The target is a SnoaL-like domain-containing protein: MDPTRAAVEAHWRTSESGDSEAEHAIYSDDAILDYPQSGERFRGRTTIAAQRGGHPAERDFTVLRIVGSGNLWVSECIITYDGVPTYSVSVMEFAQEKVVHETQYFATTFGAPAWRIAIAEPMPGRRIEKA

The starting antibody Fv, numbered sequentially along each chain, is: VH: QLQLQESGPGLVKPSETLTLTCTVSGGSISNSKSFSVWIRQPPGKGLEWIGHIYYDGLIYYNPSLKSRVTVSVDTSKNQFSLKLNSVAATDTALYYCARSDTQVPGAALAIWGQGTLVTVSS VL: QSALTQPASVSGSPGQSITISCTGTSSYLGKRRRVSWYQQHPGKAPELMIYKVSNRPSGVSDRFSGSKSGNTASLTISGLQAEDEADYYCSSFRASSGSVFGGGTKLTVL

Co-folded model of the target and the binder:
């Protein structure tokens, strides 16, 4: 198995277990985490860990897919915050076997709009909800 | 004051399909960010999670039952349902529906139905 | 194979305090705070007594308290009363695994 893939898998596993030290071991000391949807940037492993540890809700993870090679890896997850599921995409850029830059997107769910619902079929493990 | 009531057959023959319905009263199934759960308890034994469905349609099942179980929602009737295929004697249990409550954070099951006994017998 | 282990039974006399333990792995307990306790009287549905380790829902007596240290969660009942005689279940929640329950503890009030 690719050692980088193993590190990404361990990151999500330790994120769910609440082991903050192990969760954040993947980052370089000066790593950057960007949340483009809020405009927030968190600089440094310590700051990244602190802002994640401050969240009032516990996180549960369903890892849908990890794809990547070399120094660019993408994870698709469902992250559930106290009964509220959220979809997440995490783009990780590596240097010297550590993440130096992560960009993370979060999406709330939305209902299927009426104009296209008749031509859709449900994804596995989902029920289609109208808007 | 949300209330839950299970309904369905008390007796099911082996290899048939068990269908149970949970009717929600005192509030709408679709008006809150919560999840709905089926749990069972074999006579004299502990509680076993069957599966749950979130308000937005995301569904999870107990891996040991996943091949035989379906959970669904009918918002127009304010109900959610359990279907368990190919039942055997080991499926004999009290079946409960339950829900989280947005006023009780932490994914706790704050609201329970009374339970309905289902016996699998020939 | 219960992921959460409870003693099969505990007993106490009226007025005493008792504690019921719930031990699991770090994936279910550890740093996780979605720990709940349910009381079940014979022939009745479970009732939520404690959520998020130590919180009481409205209507639950302050004689019931919860705590957690490491991989052990605890329910303490003070001022034990005859009506406290019941089965008690600890539970932890994970979105993809649902509610995981301990095997239950029968409390007898002598």
């Amino acid at each position: 198995m690719d050692p980088t893939r193993a590190a990404v898998e361990a990151h999500w596993r330790t994120s769910e277990s609440g082991d903050s030290e192990a969760e954040h071991a993947i980052y370089s000391d000066d790593a950057i985490l960007d949340y483009p949807q809020s405009g927030e940037r968190f600089r440094g492993r310590t700051t990244i860990a602190a802002q994640r540890g401050g969240h009032p809700a516990e996180r549960d993870f369903t890892v849908l897919r990890i794809v990547g090679s070399g120094n660019l890896w993408v994870s698709e997850c469902i992250i559930t915050y106290d009964g509220v599921p959220t979809y997440s995409v995490s783009v990780m850029e590596f240097a010297q076997e550590k993440v130096v830059h992560e960009t993370q997107y979060f999406a709330t769910t939305f209902g299927a709009p009426a104009w296209r619902i008749a031509i859709a079929e449900p994804m596995p493990g989902r029920r289609i909800e109208k808007a | 004051q949300l209330q839950l009531q299970e309904s369905g057959p008390g007796l099911v023959k082996p290899s048939e399909t068990l269908t149970l319905t949970c009717t929600v009263s005192g509030g709408s199934i679709s008006n809150s960010k919560s999840f709905s759960v089926w749990i069972r308890q074999p006579p004299g034994k502990g509680l076993e999670w069957i599966g749950h469905i979130y308000y937005d349609g995301l569904i999870y099942y107990n891996p040991s039952l996943k091949s035989r179980v379906t959970v669904s929602v009918d918002t127009s009737k304010n109900q959610f349902s359990l279907k368990l295929n190919s039942v055997a004697a080991t499926d004999t249990a009290l079946y409960y529906c339950a829900r989280s409550d947005t006023q009780v954070p932490g994914a706790a099951l704050a609201i329970w139905g009374q339970g309905t006994l289902v016996t699998v017998s020939s | 194979q219960s992921a959460l282990t409870q003693p099969a039974s505990v007993s106490g006399s009226p007025g005493q305090s008792i504690t019921i333990s719930c031990t699991g792995t770090s994936s279910y307990l550890g740093k996780r705070r979605r720990v709940s306790w349910y009381q079940q009287h014979p022939g009745k549905a479970p009732e939520l007594m404690i959520y998020k380790v130590s919180n009481r829902p409205s209507g639950v007596s302050d004689r019931f308290s919860g705590s957690k240290s490491g991989n052990t969660a605890s329910l303490t009942i003070s001022g034990l009363q005859a009506e406290d005689e019941a089965d008690y279940y600890c539970s932890s929640f994970r979105a993809s695994s649902g509610s995981v329950f301990g095997g239950g503890t029968k409390l007898t009030v002598l």

All structures and outcomes here are a structural model's predictions, plausible but untested by experiment.

The first round tries heavy-chain Gly106His in CDR-H3, where the glycine only grazes the target's Asp82. The variant comes out behind the starting design in the prediction. Histidine rests against Asp82 and hydrogen-bonds to it, but light-chain Arg34 loses both its salt bridge to that aspartate and its hydrogen bond to the target's Glu58 backbone. The new contact seems to cost more than it adds.

Round two makes heavy-chain Lys33Phe in CDR-H1, replacing a lysine that lies against the target's Val84. This lands far behind the parent sequence, the best design so far, and the model cannot place it reliably. Valine might seem to invite a hydrophobic partner, but a rigid ring may not fit where a slender, charged side chain does.

Those two rounds each alter a single residue of the starting design.

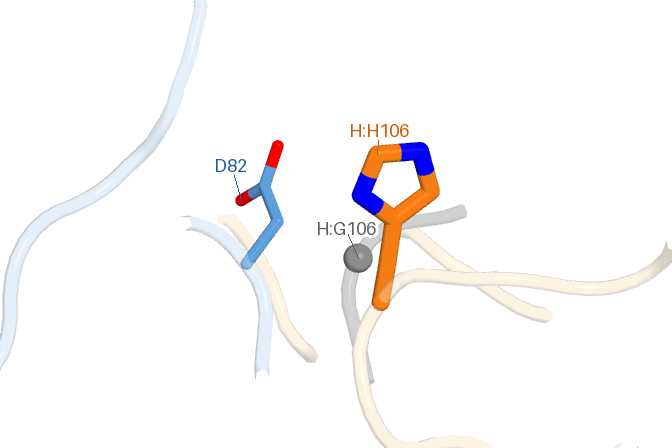
Heavy-chain Gly106His beside the target's Asp82, with the old side chain in gray, the new one in orange and target residues in blue. Each close-up shows one of several predicted models, with close polar atoms joined by dashes; the text follows the consensus of the predictions, so the two can differ.



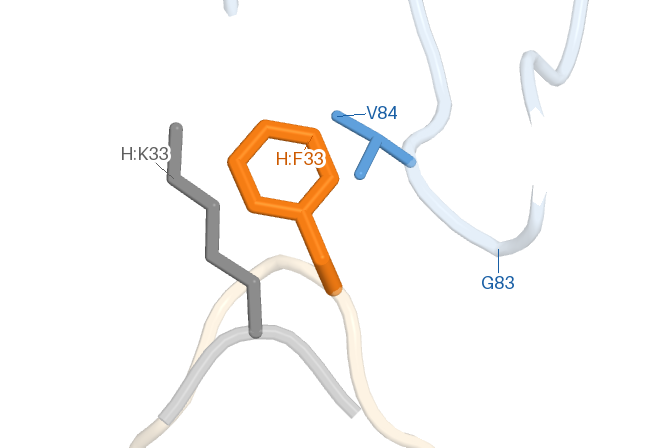
Heavy-chain Lys33Phe, overlaid on the parent's pose, near the target's Gly83 and Val84.

Round three pairs heavy-chain Tyr60Ser and Gly106Arg. The CDR-H2 tyrosine hydrogen-bonds to the target's Thr62, while the glycine sits at the edge of Asp82. The prediction puts the pair far behind, with no dependable binding geometry. Serine is probably too short to reach Thr62, and arginine may crowd its surroundings, but the two effects cannot be separated.

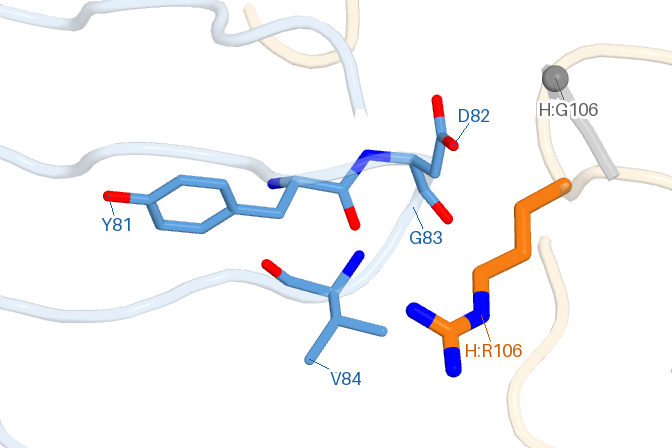
Heavy-chain Gly106Arg, overlaid on the parent's pose, with target residues Tyr81 through Val84.

Next come heavy-chain Tyr54Phe and Gly57Ser, both in CDR-H2. Tyr54 leans on the target's Thr80, Gly83 and Pro85, and Gly57 pairs backbone to backbone with its Arg127. Together the mutations fall far behind the parent sequence, and the modelled complex becomes uncertain. Removing the hydroxyl, adding a side chain at the glycine, or both could be responsible.

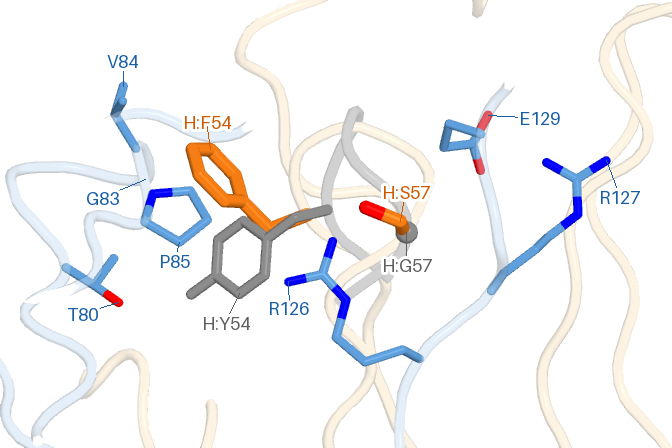
Heavy-chain Tyr54Phe and Gly57Ser, overlaid on the parent's pose, near the target's Thr80, Gly83, Pro85 and Arg127.

In round five, light-chain Arg94Ser changes a CDR-L3 arginine that forms a salt bridge with the target's Glu16. It comes out far behind. No trustworthy pose emerges, but serine has neither the charge nor the reach for that bridge, which suggests the pairing matters.

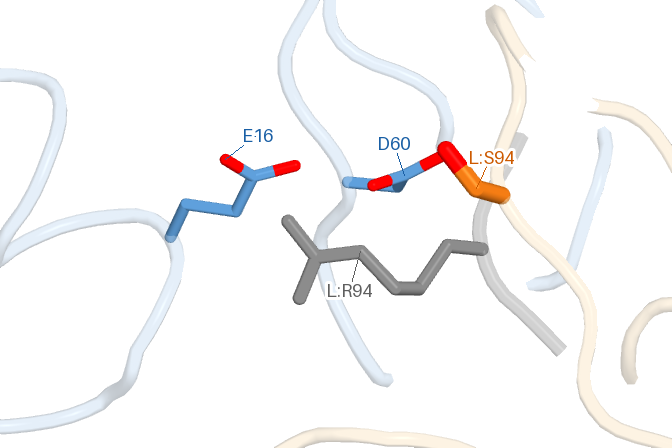
Light-chain Arg94Ser with the target's Glu16 and Asp60.

Round six tests light-chain Arg33Ile in CDR-L1, where the arginine's backbone hydrogen-bonds to the target's Glu58. The variant trails far behind in the prediction, and its placement is unresolved. Although the contact runs through the backbone, the side chain may still help by shaping the loop or supplying positive charge near an acidic surface.

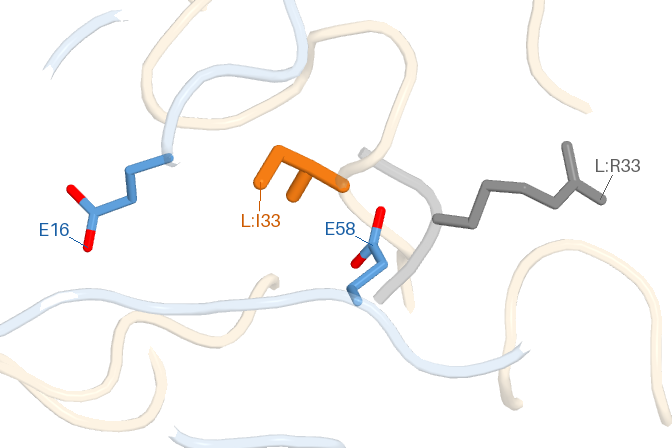
Light-chain Arg33Ile, overlaid on the parent's pose, near the target's Glu16 and Glu58.

Round seven brings heavy-chain Asp56Tyr. This CDR-H2 aspartate touches the target's Pro85 and Thr109, hydrogen-bonding to Thr109 and, through its backbone, to Arg126. The mutation comes out ahead and joins the parent sequence. Tyrosine still lies against Thr109 and keeps the Arg126 bond, though the Thr109 hydrogen bond and Pro85 contact go.

Its heavy-chain neighbors shift too. Tyr54 trades contact with the target's Thr80 for a hydrogen bond to the Gly83 backbone, Gly57 switches from the target's Arg127 to Arg126, Ser72 meets Arg127, and Ile59 loses its backbone bond to the target's Gly125. The larger ring may seat the loop better overall.

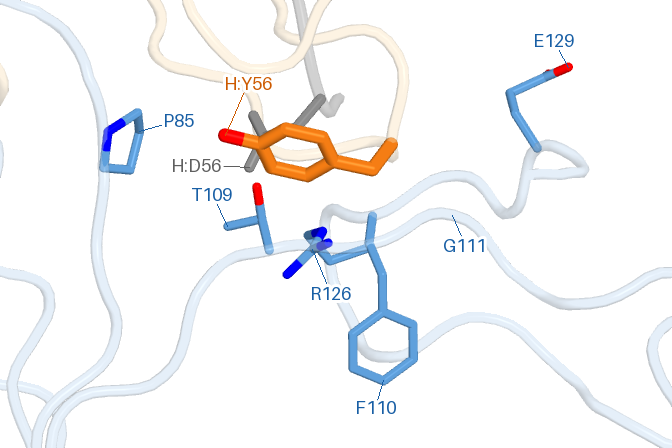
Heavy-chain Asp56Tyr among the target's Pro85, Thr109, Phe110 and Arg126.

Heavy-chain Ile59Leu and Tyr60Leu share round eight. Ile59 now only brushes the target's Gly125, while Tyr60 still hydrogen-bonds to its Thr62. This design ends up far behind, without a reliable pose. As in round three, losing the tyrosine is a plausible cause, but the accompanying mutation prevents a firm assignment.

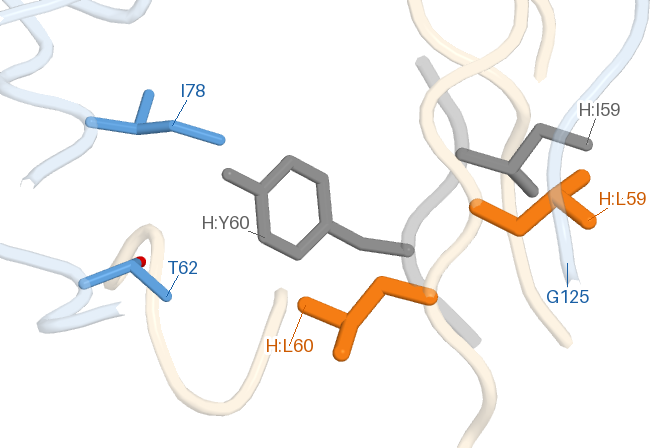
Heavy-chain Ile59Leu and Tyr60Leu with the target's Thr62, Ile78 and Gly125.

Round nine makes heavy-chain Phe35Ile, at a CDR-H1 residue in faint contact with the target's Gly83. The prediction places it far behind and settles on no clear arrangement. So small a contact hardly explains the drop; perhaps the ring supports the antibody's own loops.

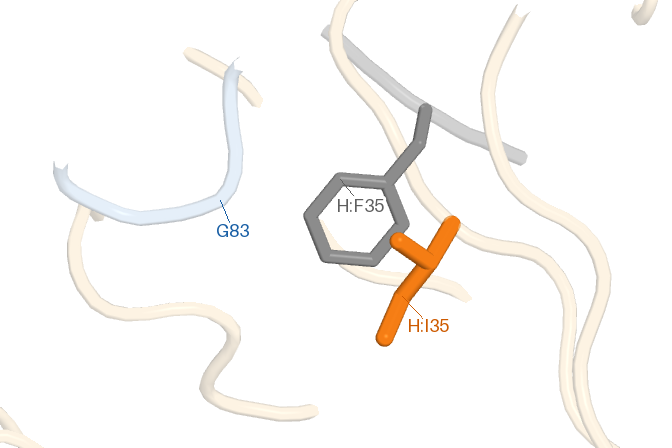
Heavy-chain Phe35Ile near the target's Gly83.

In round ten, light-chain Lys31Ser replaces a CDR-L1 lysine that skims the target's Ser17, Gly18, Asp19 and Glu58. It comes out about level, and the parent sequence stays as it is. Serine skims the same residues except Asp19, so the lysine probably contributes little.

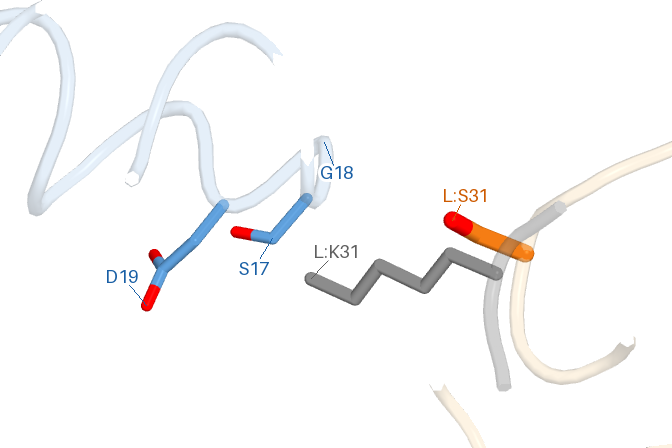
Light-chain Lys31Ser beside the target's Ser17, Gly18 and Asp19.

Round eleven combines heavy-chain Lys33Met and Gly57Val. The lysine rests on the target's Val84, and the glycine's backbone hydrogen-bonds to its Arg126. The combination falls far behind, leaving no contacts that can be trusted. Methionine keeps roughly lysine's shape without the charge, while branched valine restricts a flexible backbone. Either could do the damage.

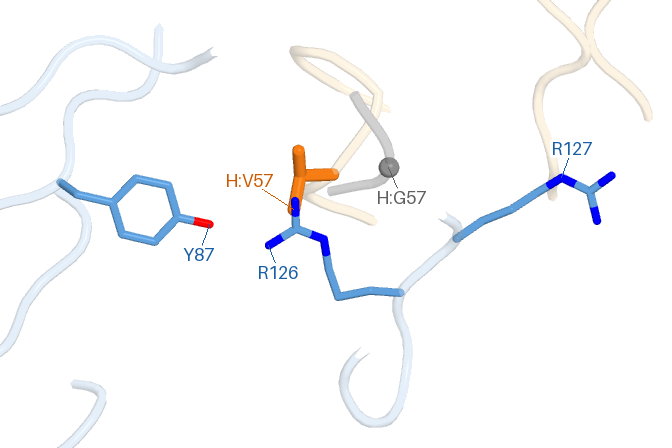
Heavy-chain Gly57Val, overlaid on the parent's pose, near the target's Tyr87, Arg126 and Arg127.

Light-chain Ser99Asn, in round twelve, alters a CDR-L3 residue with no lasting contact to the target. It comes out ahead in the prediction and is carried forward. Asparagine makes no consistent contact either, and heavy-chain Ser72 parts from the target's Arg127. The contacts do not explain this gain, though an effect on loop shape is possible.

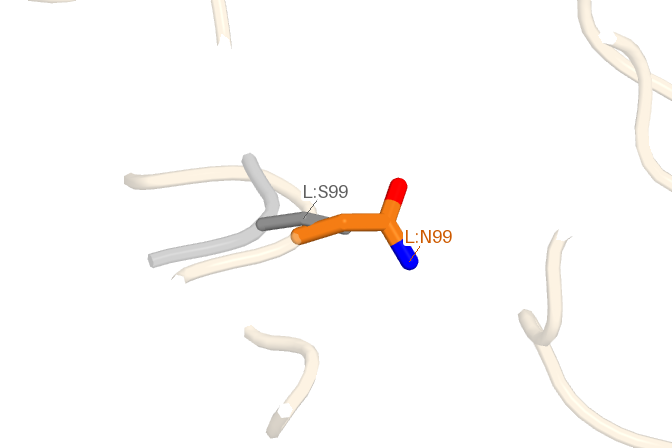
Light-chain Ser99Asn, with no target residue close enough to draw.

Round thirteen tries heavy-chain Gly106Lys, at the glycine bordering the target's Asp82. The result is far behind the parent sequence, with no convincing placement. Histidine and lysine have now each lost ground here alone, and arginine as part of a pair. Despite the nearby negative charge, this position seems to need glycine's small size or backbone freedom.

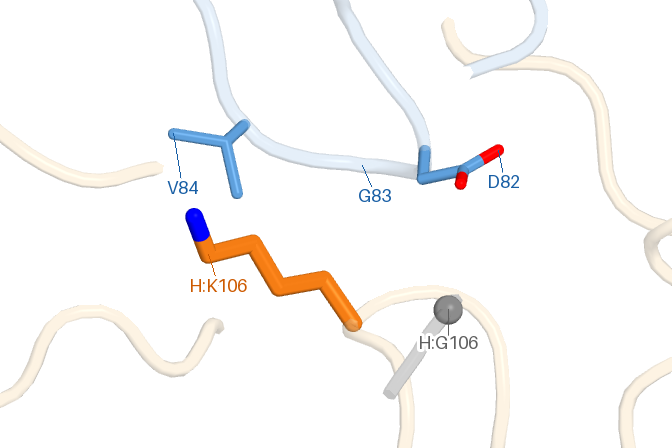
Heavy-chain Gly106Lys, overlaid on the parent's pose, with the target's Asp82, Gly83 and Val84.

Round fourteen introduces heavy-chain Ser32Arg in CDR-H1 and light-chain Ser96Arg in CDR-L3. The first serine lightly touches the target's Val84 and Thr109, and the second has no steady partner. The pair moves ahead, and both enter the parent sequence.

Heavy-chain Arg32 lies along the target's Thr108 and Thr109, while light-chain Arg96 forms a salt bridge with its Glu16 and a hydrogen bond to its Phe61 backbone. Heavy-chain Tyr55 also settles against the target's Gly111, bonding to its backbone, and heavy-chain Tyr56 gains a hydrogen bond to Thr109. The long arginines likely span gaps that serine cannot, though neither can take the credit alone.

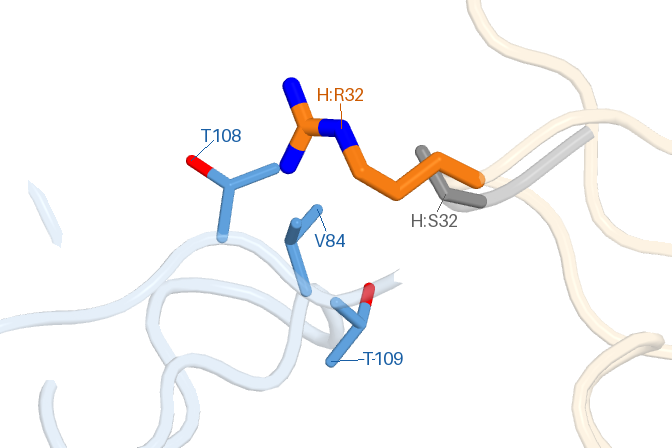
Heavy-chain Ser32Arg with the target's Val84, Thr108 and Thr109.

In round fifteen, light-chain Arg33His revisits the arginine whose backbone bonds to the target's Glu58. The prediction has it behind. Histidine keeps that bond and adds a side-chain one to Glu58. Across the interface, heavy-chain Tyr56 meets the target's Glu129 and heavy-chain Asp74 no longer sits near that like charge, but heavy-chain Tyr55 loses its hold on the target's Gly111. That loss may contribute, as may giving up the positive charge, which would also fit the isoleucine result.

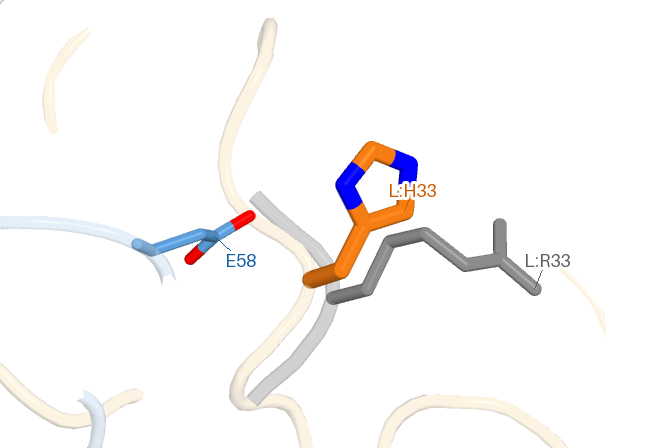
Light-chain Arg33His beside the target's Glu58.

Round sixteen makes heavy-chain Tyr56Ser. The tyrosine now covers the target's Thr109 and Phe110, with a hydrogen bond to Thr109 and a backbone bond to Arg126. Serine comes out far behind. Of those contacts it keeps only the backbone bond, while heavy-chain Arg32 and Tyr55 leave the target's Thr108 and Gly111, respectively. Both find the target's Glu129, and Tyr55 also bonds to its Arg127, but these contacts apparently cannot replace the ring's packing.

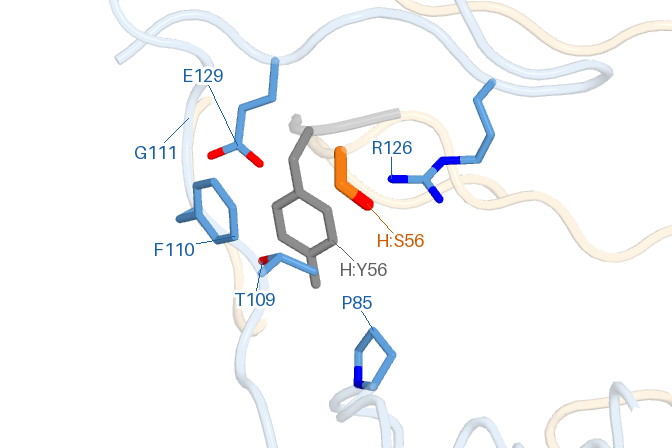
Heavy-chain Tyr56Ser among the target's Thr109, Phe110, Gly111, Arg126 and Glu129.

The best design overall is the one from round fourteen, carrying heavy-chain Ser32Arg and Asp56Tyr with light-chain Ser96Arg and Ser99Asn. It comes out far ahead of the start, with a confidently modelled interface.

Its sequence is: VH: QLQLQESGPGLVKPSETLTLTCTVSGGSISNRKSFSVWIRQPPGKGLEWIGHIYYYGLIYYNPSLKSRVTVSVDTSKNQFSLKLNSVAATDTALYYCARSDTQVPGAALAIWGQGTLVTVSS VL: QSALTQPASVSGSPGQSITISCTGTSSYLGKRRRVSWYQQHPGKAPELMIYKVSNRPSGVSDRFSGSKSGNTASLTISGLQAEDEADYYCSSFRARSGNVFGGGTKLTVL

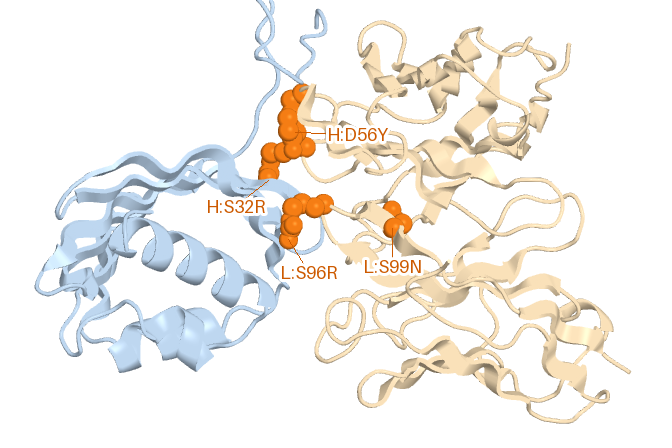
The final complex, with the target in pale blue, the antibody in pale orange and side chains that differ from the start as orange spheres.

Against this target, the predictions favor long, positively charged side chains facing its acidic Glu16, Glu58, Asp60 and Asp82. Light-chain arginines at 32, 33, 34, 94 and 96 fill that role, with single mutations supporting 33 and 94 most directly. Light-chain position 31 tolerates serine, and asparagine is preferred to serine at 99 for reasons that remain unclear.

On the heavy chain, they favor tyrosine at 56 against the target's Thr109 and Phe110. Around it, tyrosines at 54, 55 and 60 hydrogen-bond to the target's Gly83, Gly111 and Thr62, and Leu58 supplies hydrophobic contact with its Ile78 and Pro85. Heavy-chain Arg32 and Lys33 reach the target's Thr108 and Val84, respectively.

The changes to avoid, by these predictions, are removing the charge at light-chain 33 or 94, shrinking heavy-chain Tyr56 or Phe35, putting a ring at heavy-chain 33, and adding bulk at heavy-chain Gly106. Heavy-chain Tyr54, Gly57 and Tyr60 also look worth keeping, although that evidence comes only from paired mutations.